The target was an SH3b domain-containing protein from Streptomyces.

Target sequence: MRTPARLVALTSAALLTTGGATLAVAPTASAVSMPSKCQYAWNTPHYAKTTAVVNLRTGPSTSYSSKGNLSKRTRFTHYCIAYPHGKNWAWGKVTSGPNKGKRGWVYYKYLTL

Starting nanobody sequence: QVQLQESGGGLVQPGGSLRLSCAASGFTIGDNFMYWVRQAPEKGLEWVSTIMRGINISYYKESVKGRFTVSRDNAKNTLYLQMNSLKPEDAAQYYCATDREDDPEGESLYRGQGTQVTVSS

Computed backbone of the complex, before any changes:
């Protein structure tokens, strides 16, 4: 049975000062569309590296297809996590190596803090 | 050698409270994701809660949210589960767990022997 994931959105208000007056800038949704499976979104991007060879998957579990393997020390910027059975998967973008530019899910244990 | 030992289970009435403990050795609890999972008779393992490594953020299965609190004491290398407002459906063998280092996607866990929680009127 499919369990629909709720979009978990974190919003924060930002203040932008222009011309000696303070303008409140409304929180902007990430220009990167976050997957509906996100359960906890970061306020700001998290910059990490892989600590092992890992799959970059299409979803937050091993039941989803792999888009390829990321070598140890691959840079990965992540924006949210999901924990469908308590196991944390981070969603983000690969920023180094042969898979640079690809988006997907990585098992969070193997990302640096 | 990774070892986990749960304790603190017992028999309580509905609405009662228990505090489970999990003493860890062979690794540092604060550097690892830690989980509580449970198993009722003839059922699979069910995730209960997670506490993240390195930061004090915790997640709960919806049915226990607001009743259970996971915490750790890094000085004692011990994980806790405070269980309040216990219900008959919470009766299970409770295990603390962490990811195995030789399983890159966490399909198996190190876990202890568990501690039994029984809830009866």
């Amino acid at each position: 049975m499919r369990t629909p994931a709720r979009l978990v959105a974190l919003t924060s208000a930002a203040l932008l000062t222009t011309g000696g007056a303070t303008l409140a800038v409304a929180p902007t949704a990430s220009a990167v569309s976050m997957p509906s499976k996100c359960q906890y979104a970061w306020n700001t991007p998290h910059y990490a590296k892989t600590t092992a060879v890992v799959n970059l998957r299409t979803g937050p579990s091993t039941s989803y297809s792999s888009k390829g393997n990321l070598s140890k020390r691959t840079r990965f910027t992540h924006y949210c996590i999901a924990y469908p059975h308590g196991k944390n998967w981070a969603w983000g973008k690969v920023t180094s190596g042969p898979n640079k530019g690809k988006r997907g899910w990585v098992y969070y244990k193997y990302l640096t803090l | 050698q990774v070892q986990l030992q749960e304790s603190g289970g017992g028999l309580v009435q509905p609405g009662g409270s228990l505090r489970l403990s999990c003493a860890a050795s062979g690794f540092t609890i604060g550097d690892n994701f830690m989980y509580w999972v449970r198993q009722a008779p003839e059922k699979g393992l069910e995730w209960v809660s997670t506490i993240m490594r390195g930061i004090n953020i915790s997640y709960y299965k919806e049915s226990v949210k607001g009743r259970f609190t996971v915490s750790r004491d890094n000085a004692k290398n011990t994980l806790y589960l405070q269980m309040n407002s216990l219900k008959p459906e919470d009766a299970a063998q409770y295990y603390c767990a962490t990811d195995r280092e030789d399983d890159p996607e966490g399909e198996s866990l190190y876990r202890g022997q568990g501690t039994q929680v029984t809830v009866s009127s």

Nothing was measured in a laboratory: every structure and every outcome was a computed prediction.

## Trial 1: Asp99→Asn and Pro104→Thr

The variant carrying Asp99→Asn and Pro104→Thr in CDR3 was predicted to bind less strongly than the template (the best design so far, here the starting nanobody). Asp99 had hydrogen-bonded to target Tyr107 and rested against target Lys109, while Pro104 had only grazed the target. The variant could not be placed reliably, so its contacts were unknown and neither substitution could be singled out. Both were dropped.

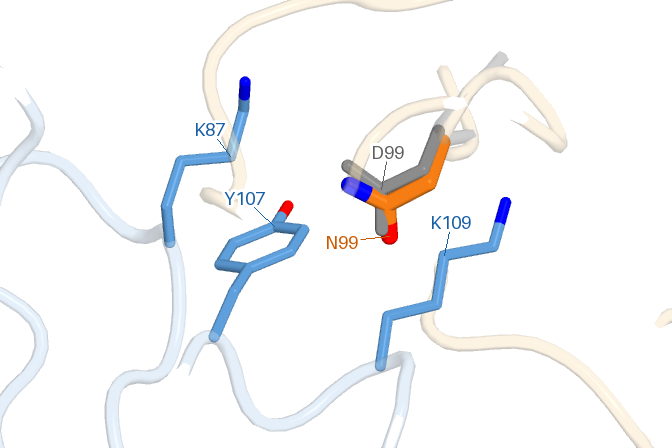
Asp99→Asn laid onto the template's pose near target Lys87, Tyr107 and Lys109, with the old side chain gray, the new one orange and target residues blue. Dashes in these pictures mark polar contacts in a single prediction; a bond that most other predictions lack is treated as absent in the text.

## Trial 2: Tyr35→Phe

Following Tyr35→Phe in CDR1, predicted binding was reduced. Tyr35 had lain against target loop residues Gly86 and Lys87, and the variant had no dependable pose. Phenylalanine lacks only tyrosine's hydroxyl, which suggested that this group mattered, although no hydrogen bond to the target had been seen for it. Tyr35 stayed.

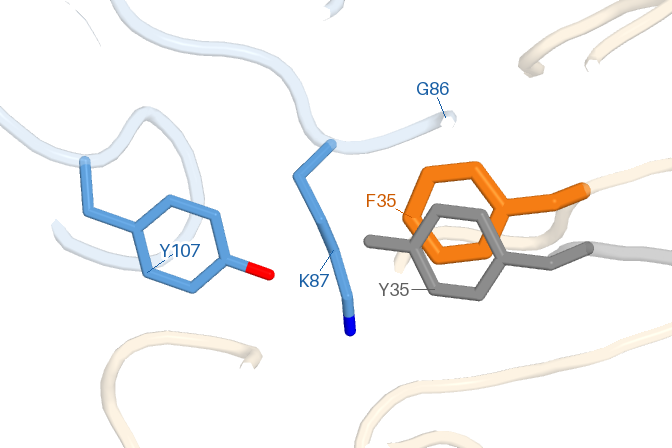
Tyr35→Phe with target Gly86, Lys87 and Tyr107.

## Trial 3: Arg100→Lys and Leu109→His

Placed together in CDR3, Arg100→Lys and Leu109→His seemed unfavorable to predicted binding. Arg100 had made a hydrogen bond from its backbone to target Lys109, and binder Leu109 had leaned on target Lys87. With the variant's placement uncertain, the contacts offered no explanation, and the template was unchanged.

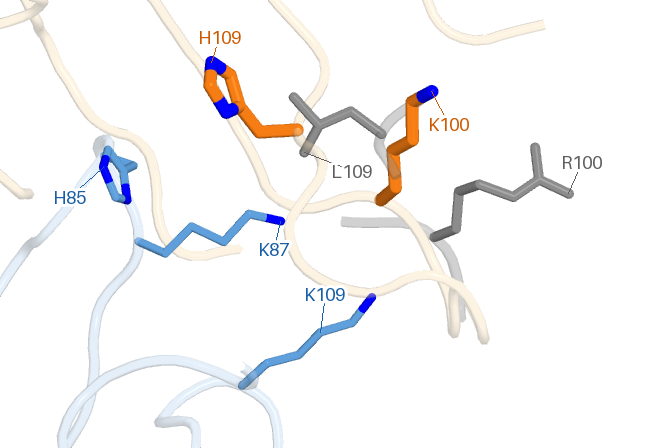
Leu109→His and Arg100→Lys with target His85, Lys87 and Lys109.

## Trial 4: Asp31→Glu and Leu109→Tyr

When Asp31→Glu in CDR1 and Leu109→Tyr in CDR3 were assessed, the binder was predicted to outperform the template by a wide margin. Position 31 made no lasting contact before or after. Tyr109 kept leucine's packing against target Lys87 and added a hydrogen bond to the backbone of target His85. The backbone of binder Ser108 gained a hydrogen bond to target Lys87, while that of Asp103 lost one to target Tyr110.

Tyrosine, offering both a flat ring and a polar tip, was the likelier contributor, but it was not tested alone. Both substitutions entered the template.

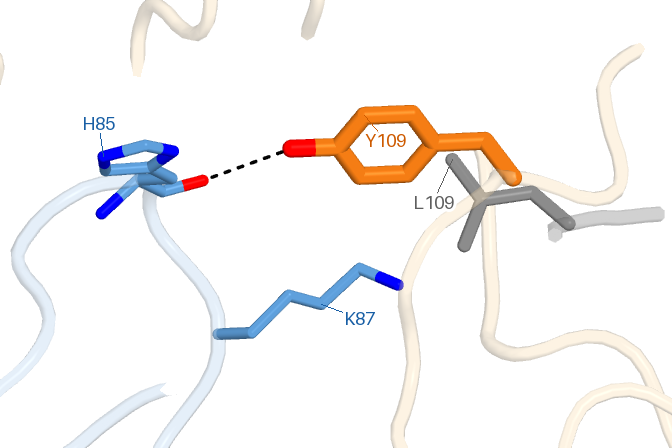
Leu109→Tyr with target His85 and Lys87.

## Trial 5: Phe33→Val and Tyr35→Arg

Calculations indicated that Phe33→Val and Tyr35→Arg in CDR1 strongly disfavored complex formation. Phe33 had sat against target Asn88 and Tyr108, and Tyr35 against target Lys87. No convincing pose emerged for the variant. Removing two rings, or bringing a positive charge near a lysine, might have been responsible. Neither substitution was kept.

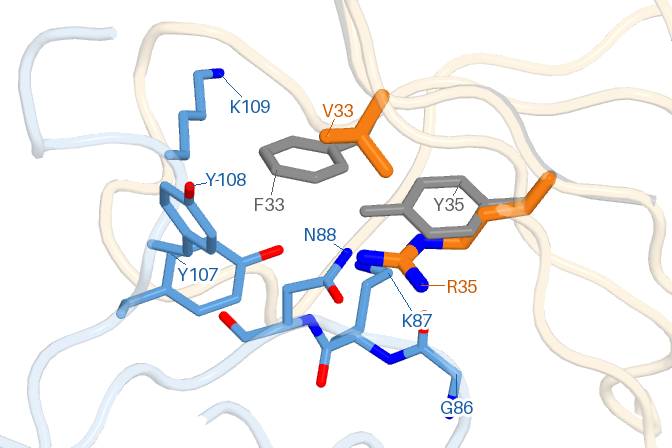
Tyr35→Arg and Phe33→Val laid onto the template's pose, with target Gly86, Lys87, Asn88, Tyr107, Tyr108 and Lys109.

## Trial 6: Phe33→Pro and Tyr59→Ile

With Phe33→Pro in CDR1 and Tyr59→Ile in CDR2, the design was expected to rank above the template as a binder. Pro33 touched target Lys109 in place of Asn88 and Tyr108. The smaller Ile59 held on to target Tyr83 but no longer reached Ile81. Elsewhere, Tyr35 gained a hydrogen bond to target Tyr107, Met52 met target Asn88, and Asp99 lost its packing against target Lys109.

The benefit may have come from this resettling of neighbors, since the substituted residues themselves gave up contacts. Both changes were carried forward.

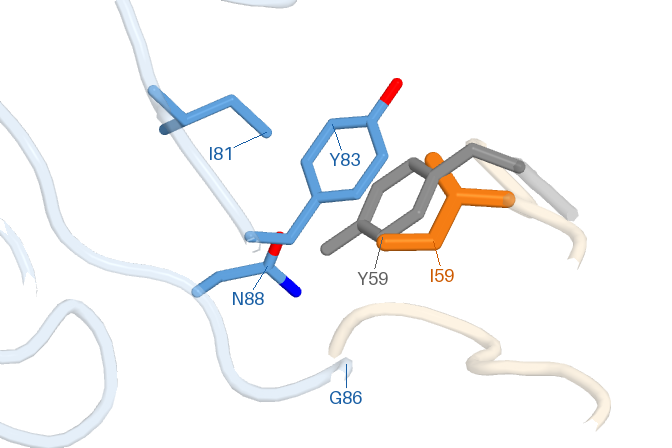
Tyr59→Ile with target Ile81, Tyr83, Gly86 and Asn88.

## Trial 7: Pro33→Glu

The Pro33→Glu variant was predicted to bind more strongly than the template. Where proline had touched target Lys109, glutamate hydrogen-bonded to target Asn88 and lay against Tyr108. Binder Arg53 also gained packing with that tyrosine, as Asp99 and Pro104 did with target Lys109. Glutamate probably suited this CDR1 site because its carbon stem can rest on a ring while its carboxylate accepts a hydrogen bond from an amide. This variant became the template.

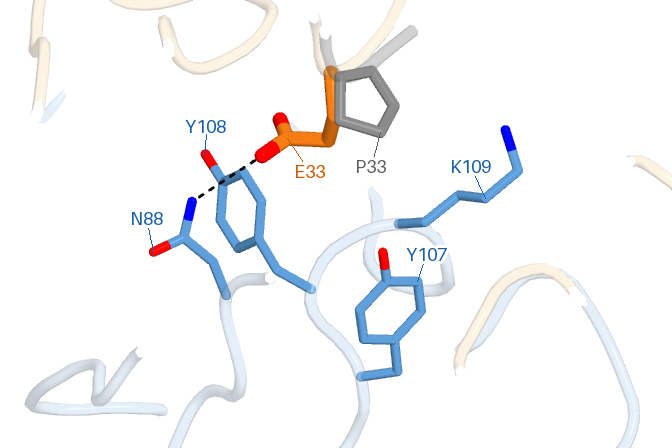
Pro33→Glu with target Asn88, Tyr107, Tyr108 and Lys109.

## Trial 8: Pro104→Tyr

Following Pro104→Tyr in CDR3, predicted binding was essentially unaltered. Pro104 had touched target Lys109 and used its backbone to hydrogen-bond to target Lys87 and Tyr107. Tyr104 directed both its packing and its backbone hydrogen bond to target Tyr110 instead. One set of contacts apparently compensated for the other, and the template kept proline.

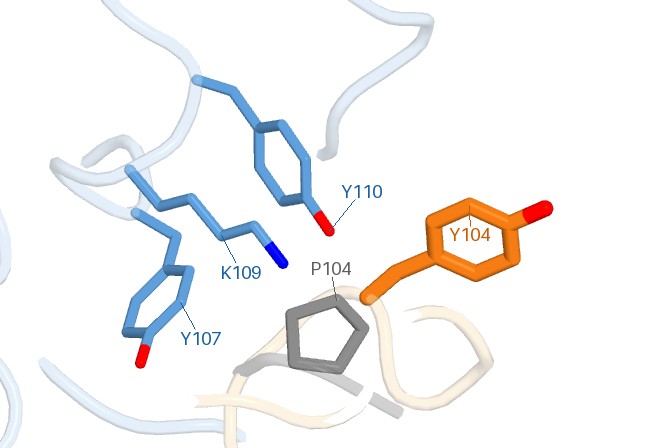
Pro104→Tyr with target Tyr107, Lys109 and Tyr110.

## Trial 9: Tyr35→Arg and Arg53→Lys

Introduced into the template, Tyr35→Arg in CDR1 and Arg53→Lys in CDR2 appeared highly unfavorable to modelled binding. The pose shifted, and Arg35 merely brushed target Gly86, Lys87 and Tyr107, without tyrosine's hydrogen bond. Arg53 had hydrogen-bonded to the target backbone at Tyr108, Lys109 and Leu111, whereas Lys53 kept only the bond to Leu111. The salt bridge from Asp99 to target Lys87 also disappeared. The cost could not be divided between the substitutions, and both were discarded.

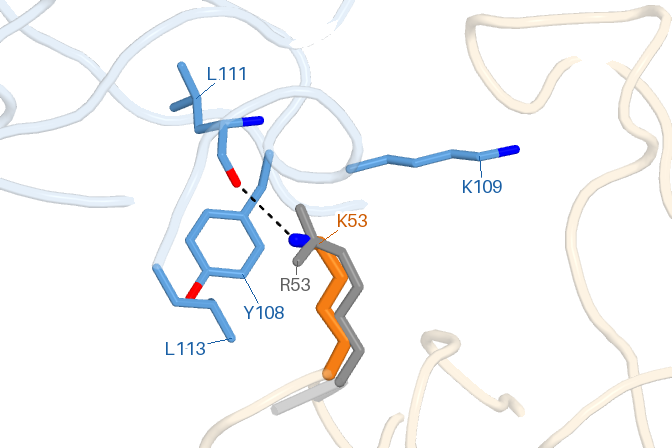
Arg53→Lys with target Tyr108, Lys109, Leu111 and Leu113, the old binder laid onto the new pose.

## Trial 10: Met52→Gln and Asp99→Ile

Assessed with Met52→Gln in CDR2 and Asp99→Ile in CDR3, the binder was predicted to underperform the template severely. Met52 had nestled among target Trp42, Ile81, Asn88 and Tyr108, and Asp99 had bonded to target Lys87 and Tyr107. The variant had no trustworthy pose, but an amide in a largely hydrophobic patch and a hydrocarbon in place of a charge were both plausible liabilities. The template stood.

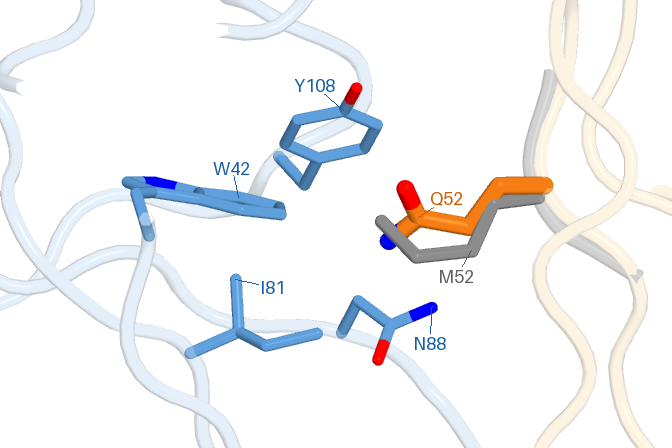
Met52→Gln laid onto the template's pose, with target Trp42, Ile81, Asn88 and Tyr108.

## Trial 11: Ile59→Val and Asp99→Thr

According to the calculations, Ile59→Val in CDR2 and Asp99→Thr in CDR3 greatly disfavored complex formation. Val59 still touched target Tyr83. Thr99 hydrogen-bonded to target Lys109 but lacked aspartate's salt bridge to Lys87 and its hold on Tyr107. Binder Tyr35 lost its hydrogen bond to that tyrosine too. The contacts pointed toward position 99, though valine could not be cleared, and neither substitution was retained.

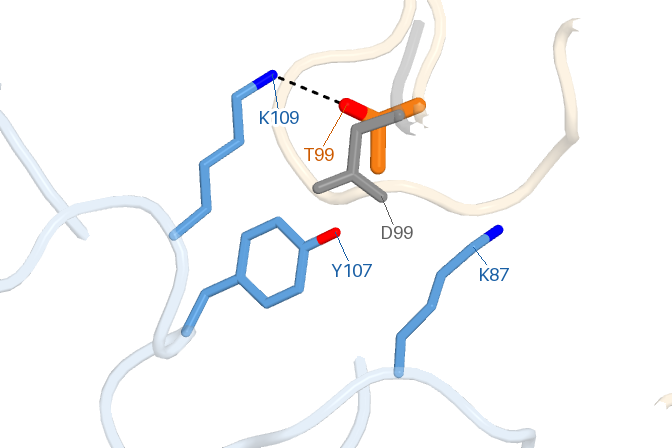
Asp99→Thr with target Lys87, Tyr107 and Lys109.

## Trial 12: Arg53→Met

With Arg53→Met in CDR2, the design was expected to rank alongside the template as a binder. Methionine gave up all of arginine's hydrogen bonds to the target backbone, yet still lay along target Tyr108, Lys109 and Leu113. Packing by a long side chain may therefore have mattered more than those bonds, although a new hydrogen bond from binder Asn32 to target Lys109 could have compensated. Arg53 remained.

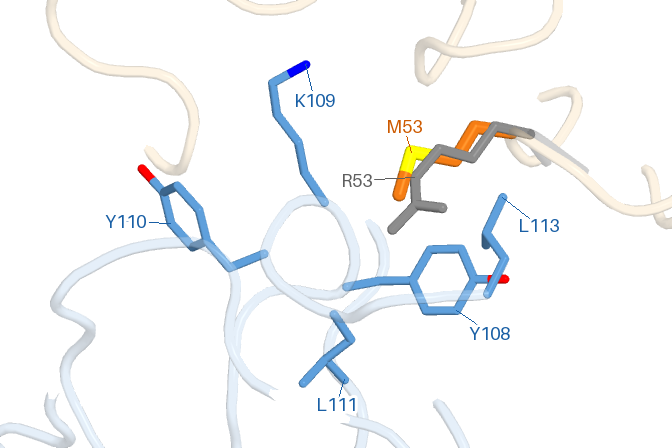
Arg53→Met with target Tyr108, Lys109, Tyr110, Leu111 and Leu113.

## Trial 13: Asp99→Trp

The Asp99→Trp variant was computed to bind far less strongly than the template. Tryptophan kept contact with target Lys109 but lost the salt bridge to Lys87 and the hydrogen bond to Tyr107. Binder Tyr35 also lost its bond to that tyrosine, and Met52 parted from target Trp42. New hydrogen bonds elsewhere in CDR3 did not make up the difference. This lone substitution suggested that the site needed aspartate's charge, its small size or both, and Asp99 stayed.

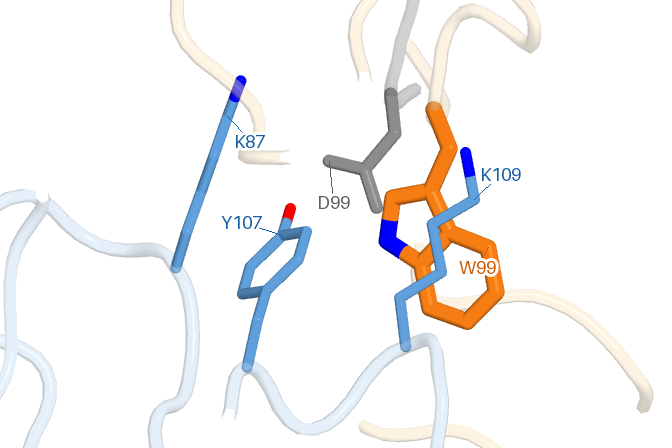
Asp99→Trp with target Lys87, Tyr107 and Lys109.

## Trial 14: Glu107→Asn

After Glu107→Asn in CDR3, modelled binding was about the same. Glutamate had touched and hydrogen-bonded to target His85, and asparagine did likewise with target Thr62. Binder Pro104 also switched partners, from target Lys87, Tyr107 and Lys109 to Tyr110. This stretch of CDR3 seemed to have alternative arrangements of similar worth. The template kept Glu107.

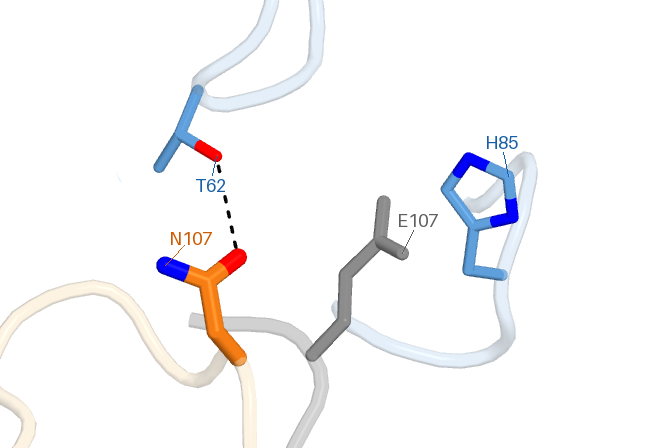
Glu107→Asn with target Thr62 and His85.

## Trial 15: Tyr35→Gln

In the template's CDR1, Tyr35→Gln seemed unfavorable to predicted binding. Glutamine still rested on target Lys87 but made no hydrogen bond to target Tyr107, and a new salt bridge from Asp99 to target Lys109 did not rescue the variant. Together with the phenylalanine result, this implied that neither a ring nor a polar group sufficed alone. Tyrosine was retained.

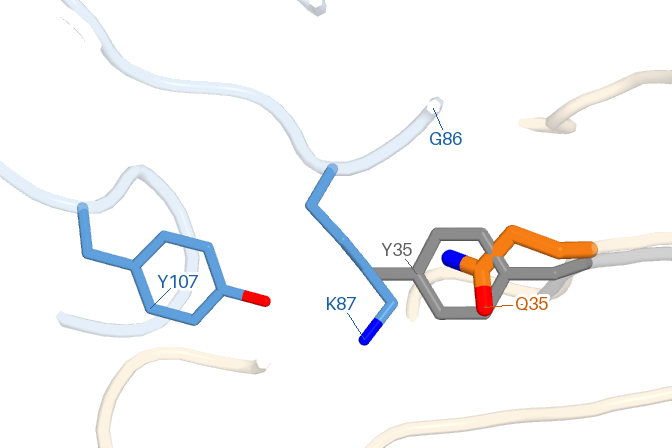
Tyr35→Gln with target Gly86, Lys87 and Tyr107.

## Trial 16: Asp99→Tyr and Glu107→Asp

When Asp99→Tyr and Glu107→Asp were assessed in CDR3, the binder was predicted to fall far short of the template. Like tryptophan, Tyr99 kept only the packing against target Lys109. The shorter Asp107 lost target His85 and scarcely reached Lys87. Earlier single substitutions made position 99 the likelier cause, but Asp107 was not tested separately. Both were set aside.

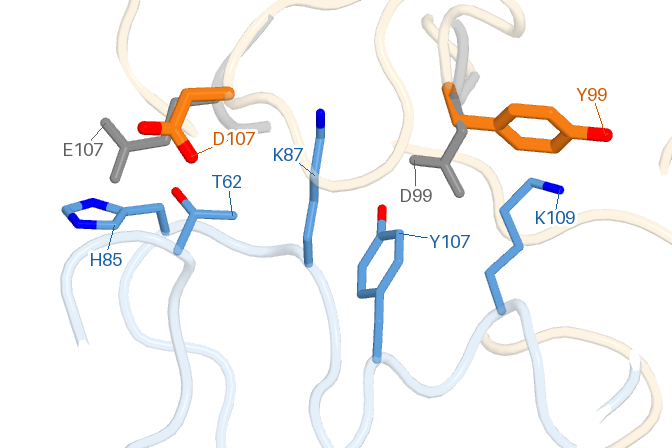
Asp99→Tyr and Glu107→Asp with target Thr62, His85, Lys87, Tyr107 and Lys109.

## Trial 17: Met52→Ile and Arg53→Asp

Calculations indicated that Met52→Ile and Arg53→Asp in CDR2 heavily disfavored complex formation. Ile52 kept target Asn88 and Tyr108 but lost Trp42 and Ile81. Asp53 only skimmed target Tyr108, providing neither arginine's hydrogen bonds nor its extended packing. Both replacements were shorter, so lost reach at either position was a reasonable explanation. Neither was adopted.

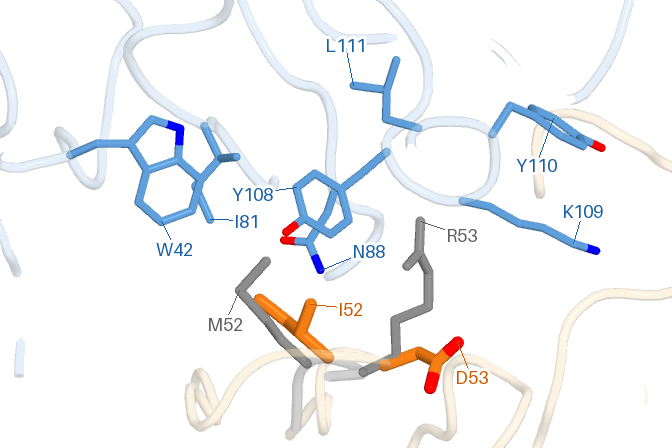
Met52→Ile and Arg53→Asp with target Trp42, Ile81, Asn88 and Tyr108 through Leu111.

## The resulting design

The best design overall came from trial 7 and was predicted to bind far better than the starting nanobody. Its net substitutions were Asp31→Glu, Phe33→Glu (by way of proline), Tyr59→Ile and Leu109→Tyr.

Final sequence: QVQLQESGGGLVQPGGSLRLSCAASGFTIGENEMYWVRQAPEKGLEWVSTIMRGINISIYKESVKGRFTVSRDNAKNTLYLQMNSLKPEDAAQYYCATDREDDPEGESYYRGQGTQVTVSS

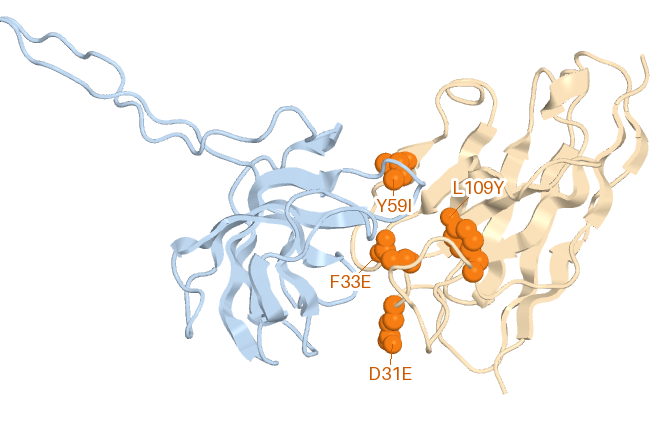
The whole final complex, with the target pale blue, the binder pale orange and side chains that differ from the start as orange spheres.

## What the target wanted

The predictions favored a binder that engaged the target from His85 to Asn88 and from Tyr107 to Leu113. At the center, they favored a small acid at binder position 99, paired with target Lys87, and tyrosine at 35, both hydrogen-bonded to target Tyr107. Glutamate at 33 and probably tyrosine at 109 helped, each combining packing with a hydrogen bond.

In CDR2, long side chains appeared preferable: methionine at 52, reaching target Trp42 and Ile81, and arginine or methionine at 53. Position 52, however, was never changed alone, nor was 59, where isoleucine met target Tyr83. Binder Trp47, Thr50 and Glu105, the last in a salt bridge with target Arg57, also sat in the interface but went untested. Positions 104 and 107 tolerated tyrosine and asparagine, respectively, without gain.

The predictions argued against replacing Tyr35 or Asp99, since every variant that did so fared worse, and more tentatively against a polar or branched residue at 52 or a short acid at 53.